# Substitutions in a minibinder against an eL8/eL30/eS12/Gadd45 domain protein

The target was a ribosomal protein eL8/eL30/eS12/Gadd45 domain-containing protein from Eubacteriales.

Target sequence: MIKNKIYGLIGLARRAGKIAFGTESSIDTIKRKKAKLVIVAENCSDRTKKNFDLVCKEENVPIRVFGTIEELSDSIGQDNKAVIVIKDIGFSNEIIKKIDGGEIIG

Starting binder sequence: MSALERAAAALEDLVDVYASLRRMWPGMDPRTKRALAEDIRRALRRARALGEPVRRDPSDPVRAGRIRRDLARFLAELEGMLRQ

Computed backbone of the complex, before any changes:
């Protein structure tokens, strides 16, 4: 499944020390110019989605809505994390390719 | 699902995740490579464990052969990464 590949990459990025998670840490990472991709859970609040969309646009950081809070949290060995930040461009590019390329064209 | 089907699916998942890592590996800094070495070793152990059910299931020798070949290639690729 394409989702398993994405969560696998997130897990590797976590073990490589290349992620931040949770609302405050994620915003700090974005504002410090260390964020390369922000992933927001599909089932988080609309306020959370809107907040991170605005911050990412201001800081010119790619953002994707993908997965559920449970799925994302499990991929990084955590609980109840609605937002994950990828801090490495290599992992970011591979994850974006799989999220965008996993959608059927046509 | 047969033992061969289960092994093939598990191997495909490992291959897909580690193909991306393999592409990134040449440009990755040594500290990050060291941090991921344990994950690569864990993937090697998981992949090697797939060999047992494949060897023990006589139901489809052609499919078993293909799985063993793909498995050997995957193992060699990951072992090569650890040497870099």
């Amino acid at each position: 499944m394409i989702k398993n590949k994405i969560y696998g990459l997130i897990g590797l990025a976590r073990r490589a020390g290349k992620i931040a998670f949770g609302t405050e840490s994620s915003i700090d990472t974005i504002k410090r110019k260390k964020a390369k991709l922000v992933i927001v859970a599909e089932n988080c609040s609309d306020r959370t989605k809107k907040n991170f969309d605005l911050v990412c646009k201001e800081e010119n950081v790619p953002i994707r809505v993908f997965g559920t809070i449970e799925e994302l949290s499990d991929s990084i060995g955590q609980d109840n994390k609605a937002v994950i930040v990828i801090k490495d461009i290599g992992f970011s590019n591979e994850i974006i390719k799989k999220i965008d390329g996993g959608e059927i064209i046509g | 699902m047969s033992a061969l089907e289960r092994a093939a699916a598990a191997l495909e998942d490992l291959v897909d995740v580690y193909a991306s890592l393999r592409r990134m590996w040449p440009g990755m800094d040594p500290r990050t490579k060291r941090a991921l070495a344990e994950d690569i070793r864990r993937a090697l152990r998981r992949a090697r464990a797939l060999g047992e059910p494949v060897r023990r299931d006589p139901s489809d020798p052609v499919r078993a052969g293909r799985i063993r070949r793909d498995l050997a290639r995957f193992l060699a690729e990951l072992e090569g990464m650890l040497r870099q």

All structures and effects on binding described here were computed, not measured.

## Round 1: M24W and A35E

Binder Met24, in helix 1, lay against target Gly90 and Phe91, while Ala35, in helix 2, grazed target Arg15 and Ala16. With M24W and A35E together, predicted affinity fell. The variant could not be placed reliably on the target. The indole may have been too bulky, but neither substitution was tested alone.

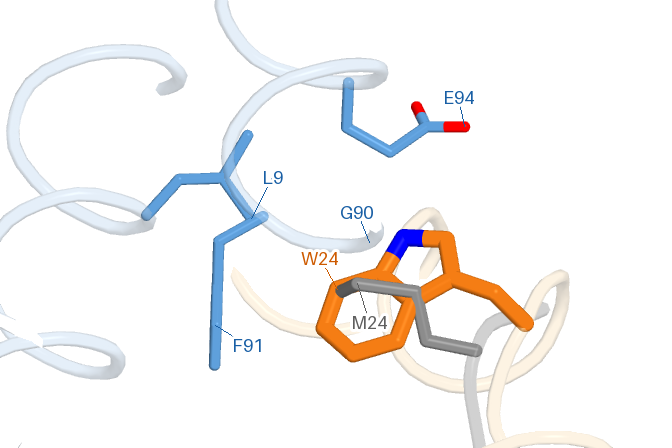
M24W beside target Leu9, Gly90, Phe91 and Glu94, with the old side chain in gray, the new one in orange and target residues in blue. Throughout, dashed lines are the polar contacts of just the one model drawn; only those that persist from model to model count as bonds in the text.

## Round 2: A64R

A64R replaced a residue in binder helix 3 that had no stable contact with the target. Predicted affinity was essentially unchanged, and the parent sequence was kept. The arginine also found no partner, which probably explains its neutrality.

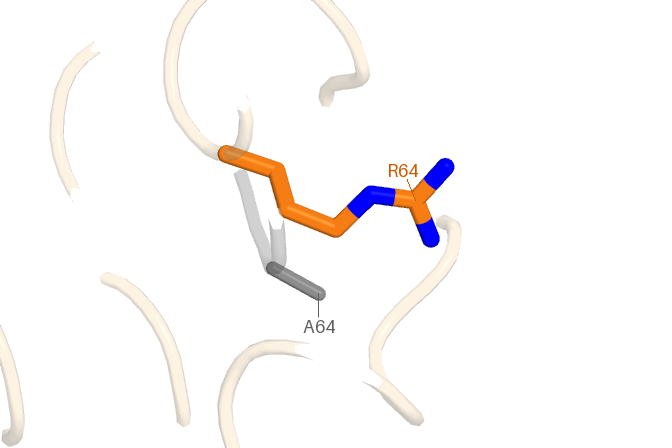
A64R, with no target residue near enough to be drawn.

## Round 3: S20M and A35W

S20M replaced binder Ser20, which touched target Leu9 and hydrogen-bonded to target Glu94, and A35W enlarged the peripheral alanine in helix 2. The predicted effect was strongly negative. No dependable binding mode emerged. Loss of the hydrogen bond or crowding by either larger side chain could have been responsible.

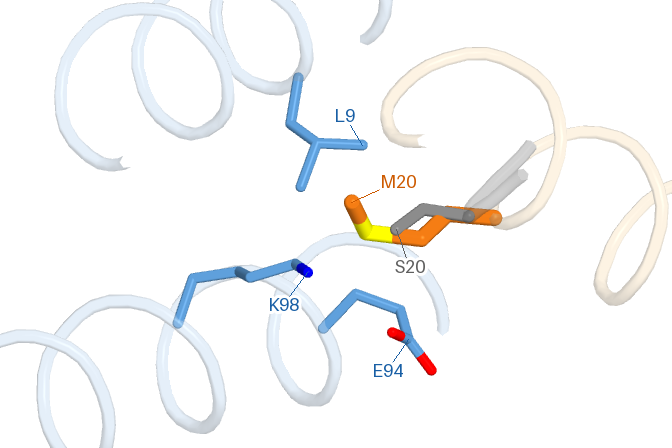
S20M with target Leu9, Glu94 and Lys98.

## Round 4: S20E

S20E changed only the binder serine next to target Leu9 and Glu94. This substitution was expected to reduce affinity. The bound arrangement was uncertain, but exchanging a small hydrogen-bond donor for a longer carboxylate would plausibly repel Glu94.

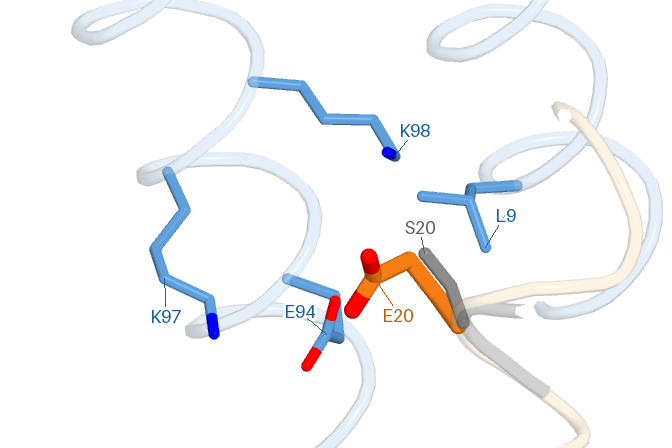
S20E, laid onto the parent's pose, with target Leu9, Glu94, Lys97 and Lys98.

## Round 5: Y18M and S20W

Y18M removed a binder ring resting on target Leu12, and S20W replaced the serine facing target Leu9 and Glu94. By the model, the variant was less likely to bind. Its contacts could not be assigned reliably. All three variants with a larger residue at position 20 had fared poorly, suggesting limited room, although Y18M may have contributed here.

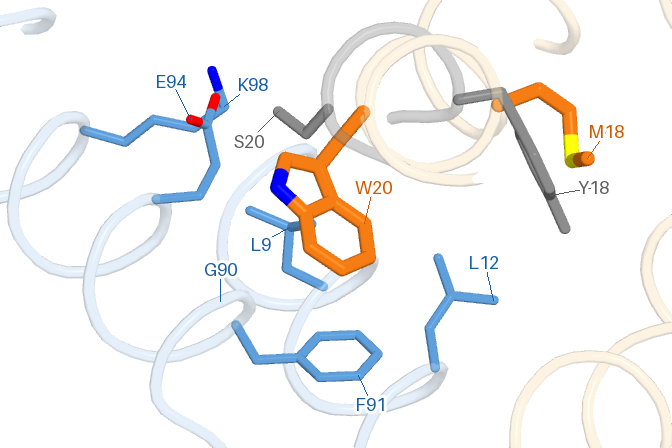
S20W and Y18M with target Leu9, Leu12, Gly90, Phe91, Glu94 and Lys98.

## Round 6: R23K and A35M

Binder Arg23 formed a salt bridge with target Glu94 near the like charge of target Lys97, and binder Ala35 lightly touched target Arg15 and Ala16. R23K with A35M left predicted affinity about level, and neither was retained. Lys23 preserved both charge interactions, Met35 settled against target Ala16, and binder Val17 gained contact with target Leu12. Either basic residue apparently sufficed at position 23.

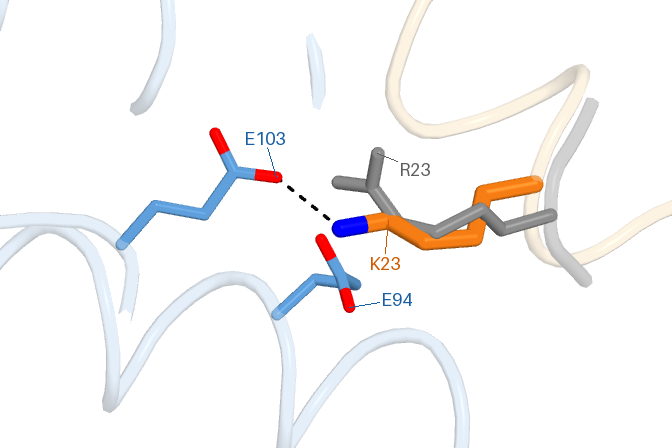
R23K with target Glu94 and Glu103.

## Round 7: M28Y and L36V

Met28, in a binder loop, contacted target Phe91, and Leu36, in helix 2, covered target Leu12, Arg15 and Ala16. Predicted affinity fell sharply with M28Y and L36V. The model gave no trustworthy placement. Valine may have been too short to span the leucine's patch, though the rigid tyrosine could also have interfered.

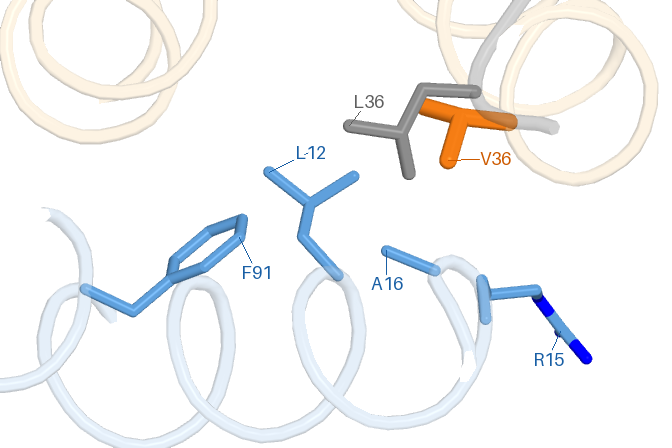
L36V with target Leu12, Arg15, Ala16 and Phe91.

## Round 8: D13E

D13E lengthened a binder acid that only brushed target Met1 and Asn4. The predicted effect was neutral, so the parent sequence stood. Glu13 made no persistent contact, suggesting that little depended on those marginal interactions.

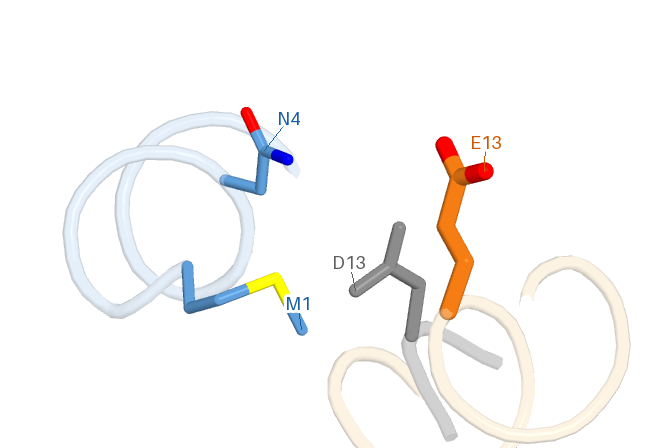
D13E with target Met1 and Asn4.

## Round 9: Y18F

Y18F removed the hydroxyl from binder Tyr18, which leaned on target Leu12. Predicted affinity held roughly steady, and the tyrosine was kept. Phe18 no longer touched the target consistently, so this contact probably contributed little.

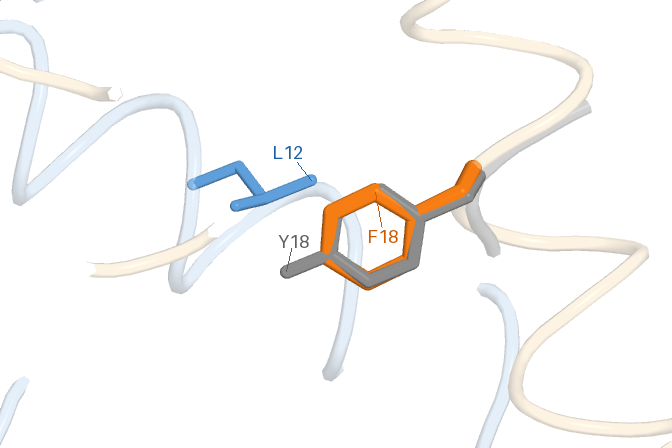
Y18F with target Leu12.

## Round 10: L36I

L36I exchanged the binder leucine lying across target Leu12, Arg15 and Ala16 for its isomer. The predicted effect was negative. Ile36 reached only Ala16. Isoleucine, like the valine of round 7, branches next to the backbone, and leucine's more distant branch probably fitted this surface better.

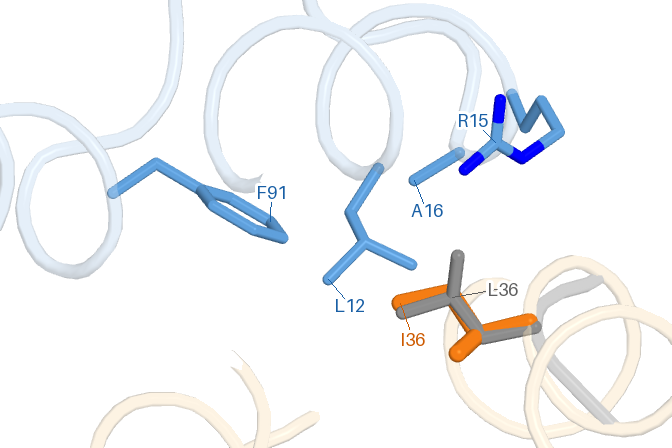
L36I with target Leu12, Arg15, Ala16 and Phe91.

## Round 11: G27S and D39S

Binder Gly27, at the end of helix 1, had no stable target contact. Binder Asp39, in helix 2, lay against target Leu12 and Arg15 and formed a salt bridge with the latter. With G27S and D39S, predicted affinity rose substantially, and the variant became the parent sequence.

Ser27 remained without a partner, Ser39 only skimmed Leu12 and Arg15, and binder Val17 gained contact with Leu12. These contacts did not readily explain the gain, since a salt bridge was lost and the same Val17 contact had brought no net benefit in round 6. Removing a carboxylate beside a hydrophobic residue may have lowered the cost of shedding water, or Ser27 may have steadied the helix end. The two effects were not separated.

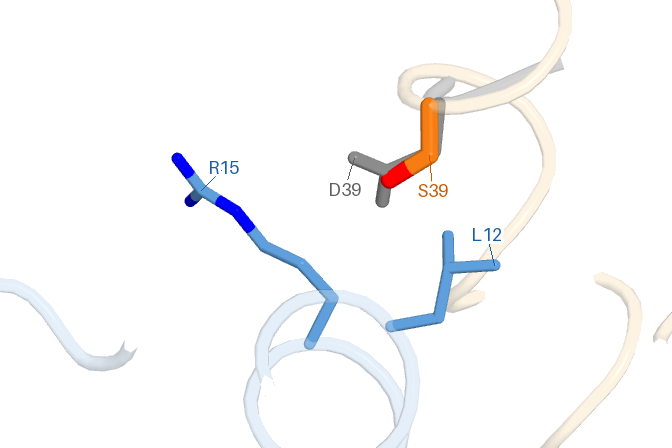
D39S with target Leu12 and Arg15.

## Round 12: M24A

M24A truncated binder Met24, which in the new parent sequence contacted target Gly90, Phe91 and Glu94. The substitution was expected to reduce affinity greatly. Ala24 lost its hold on the target, and binder Val17 and Leu21 lost contact with target Gly8 and Leu12, respectively. The long, flexible methionine thus appeared to help seat much of helix 1.

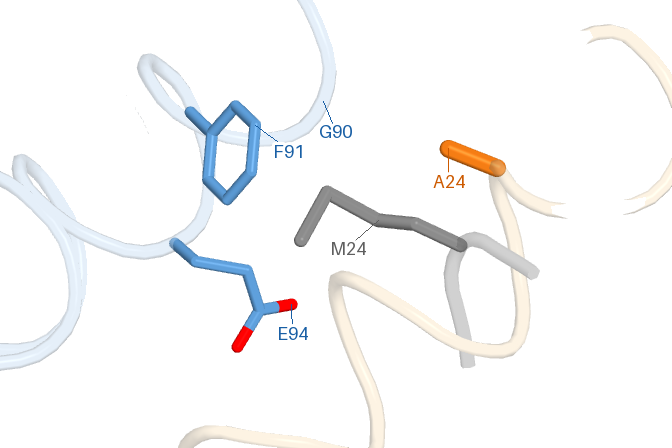
M24A with target Gly90, Phe91 and Glu94.

## Round 13: E12D and D16E

Binder Glu12 scarcely reached target Lys5, whereas binder Asp16 rested against it and formed a salt bridge with target Lys98. E12D and D16E together made no appreciable difference to predicted affinity and were not carried forward. Asp12 gained a salt bridge with Lys5, and Glu16 kept both interactions of the aspartate. The added ion pair may have been too exposed to water to matter.

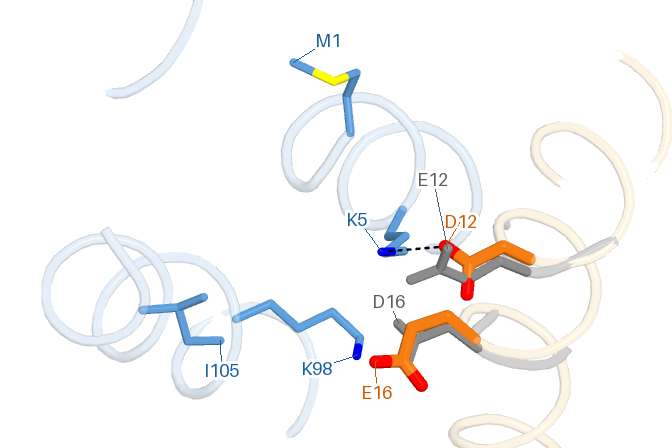
D16E and E12D with target Met1, Lys5, Lys98 and Ile105.

## Round 14: D16K and R42S

D16K reversed the binder charge next to target Lys5 and Lys98, while R42S removed a positive charge near target Arg15. By the model, binding became far less likely. Lys16 touched only target Asn4, Ser42 made no lasting contact, and binder Tyr18 left target Leu12. Binder Met28 and Thr32 gained contacts with target Phe91 and Lys18, respectively, and binder Ser39 hydrogen-bonded to Arg15. The lost salt bridge and repulsion among the lysines probably outweighed these gains, although D16K was not tested alone.

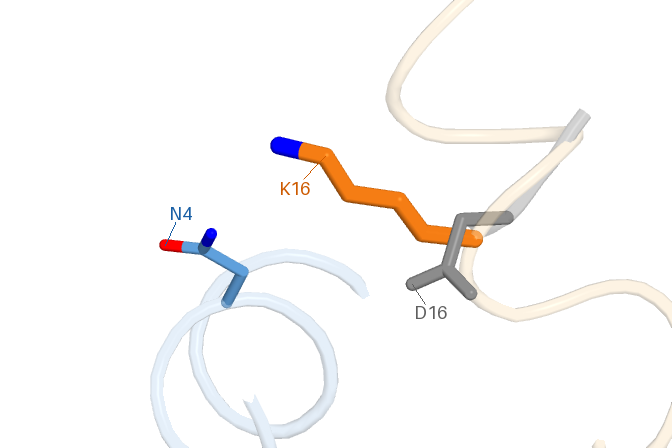
D16K with target Asn4, the parent binder being laid onto the new pose.

## Round 15: D16T

D16T put an uncharged residue in place of the binder aspartate beside target Lys5 and Lys98. Predicted affinity fell. Thr16 still touched Lys5, but the salt bridge with Lys98 was gone, and a new hydrogen bond from binder Ser20 to that lysine evidently did not compensate. Together with rounds 13 and 14, this pointed to a preference for negative charge at position 16.

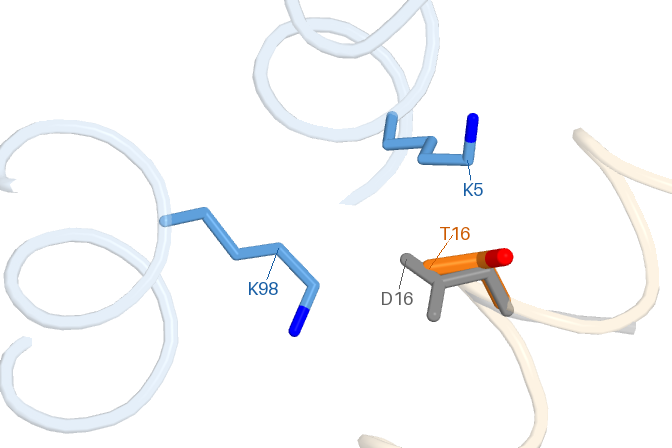
D16T with target Lys5 and Lys98.

## Round 16: L75R

L75R replaced a leucine in binder helix 3 that made no sustained target contact. The substitution was expected to enhance affinity and was adopted into the parent sequence. Arg75 did not engage the target either, so the contacts offered no explanation. An indirect effect through the binder's fold or overall charge was possible.

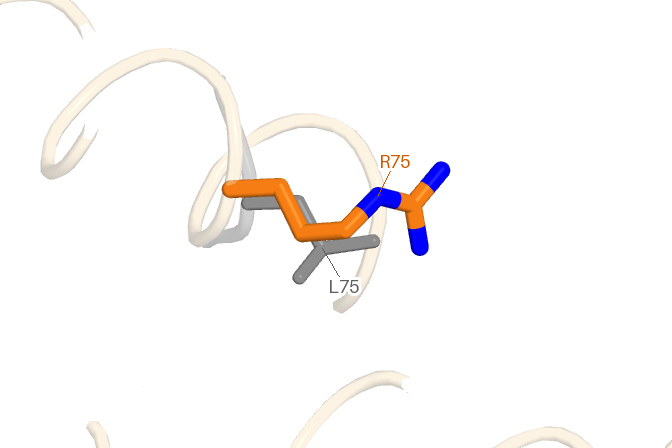
L75R, with no target residue within drawing distance.

## The resulting design

The best design carried G27S, D39S and L75R, and its predicted affinity was far above that of the starting binder.

Final binder sequence: MSALERAAAALEDLVDVYASLRRMWPSMDPRTKRALAESIRRALRRARALGEPVRRDPSDPVRAGRIRRDLARFRAELEGMLRQ

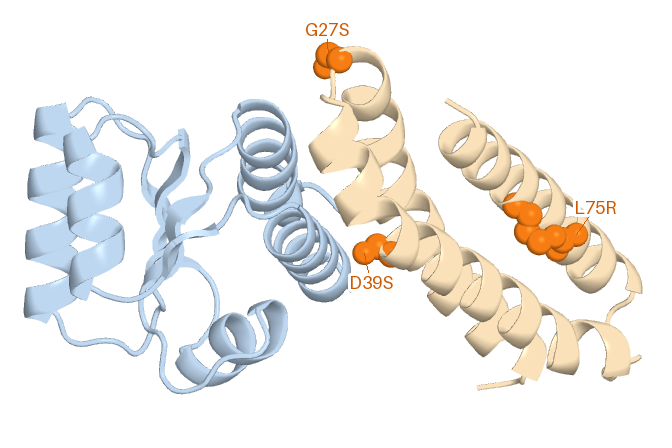
The whole final complex, with the target in pale blue, the binder in pale orange and the side chains introduced by G27S, D39S and L75R as orange spheres.

## What the predictions favored for this target

Binder helix 1 carried most of the final interface. Its Val17, Tyr18 and Leu21 converged on target Leu12, with Val17 also covering target Lys5, Gly8 and Leu9, while its Asp13 hydrogen-bonded to target Asn4. From helix 2, Thr32 and Leu36 met target Ala16.

The predictions favored hydrophobic side chains of particular shape: methionine at binder position 24, against target Gly90 and Phe91, and leucine at 36, across target Leu12, Arg15 and Ala16. Among the binder's polar positions, they favored an acid at 16 for target Lys98 and a small serine at 20 for target Glu94, and they accepted arginine or lysine at 23. Serines at 27 and 39, as a pair, and arginine at 75 were also favored despite little or no direct contact.

The changes to avoid, by the model, were alanine at binder position 24, isoleucine at 36, glutamate at 20 and loss of the acid at 16. Bulky residues at 20, tryptophan at 24 and valine at 36 were also suspect, though each was tested only alongside another substitution. An extra salt bridge did not by itself ensure higher predicted affinity.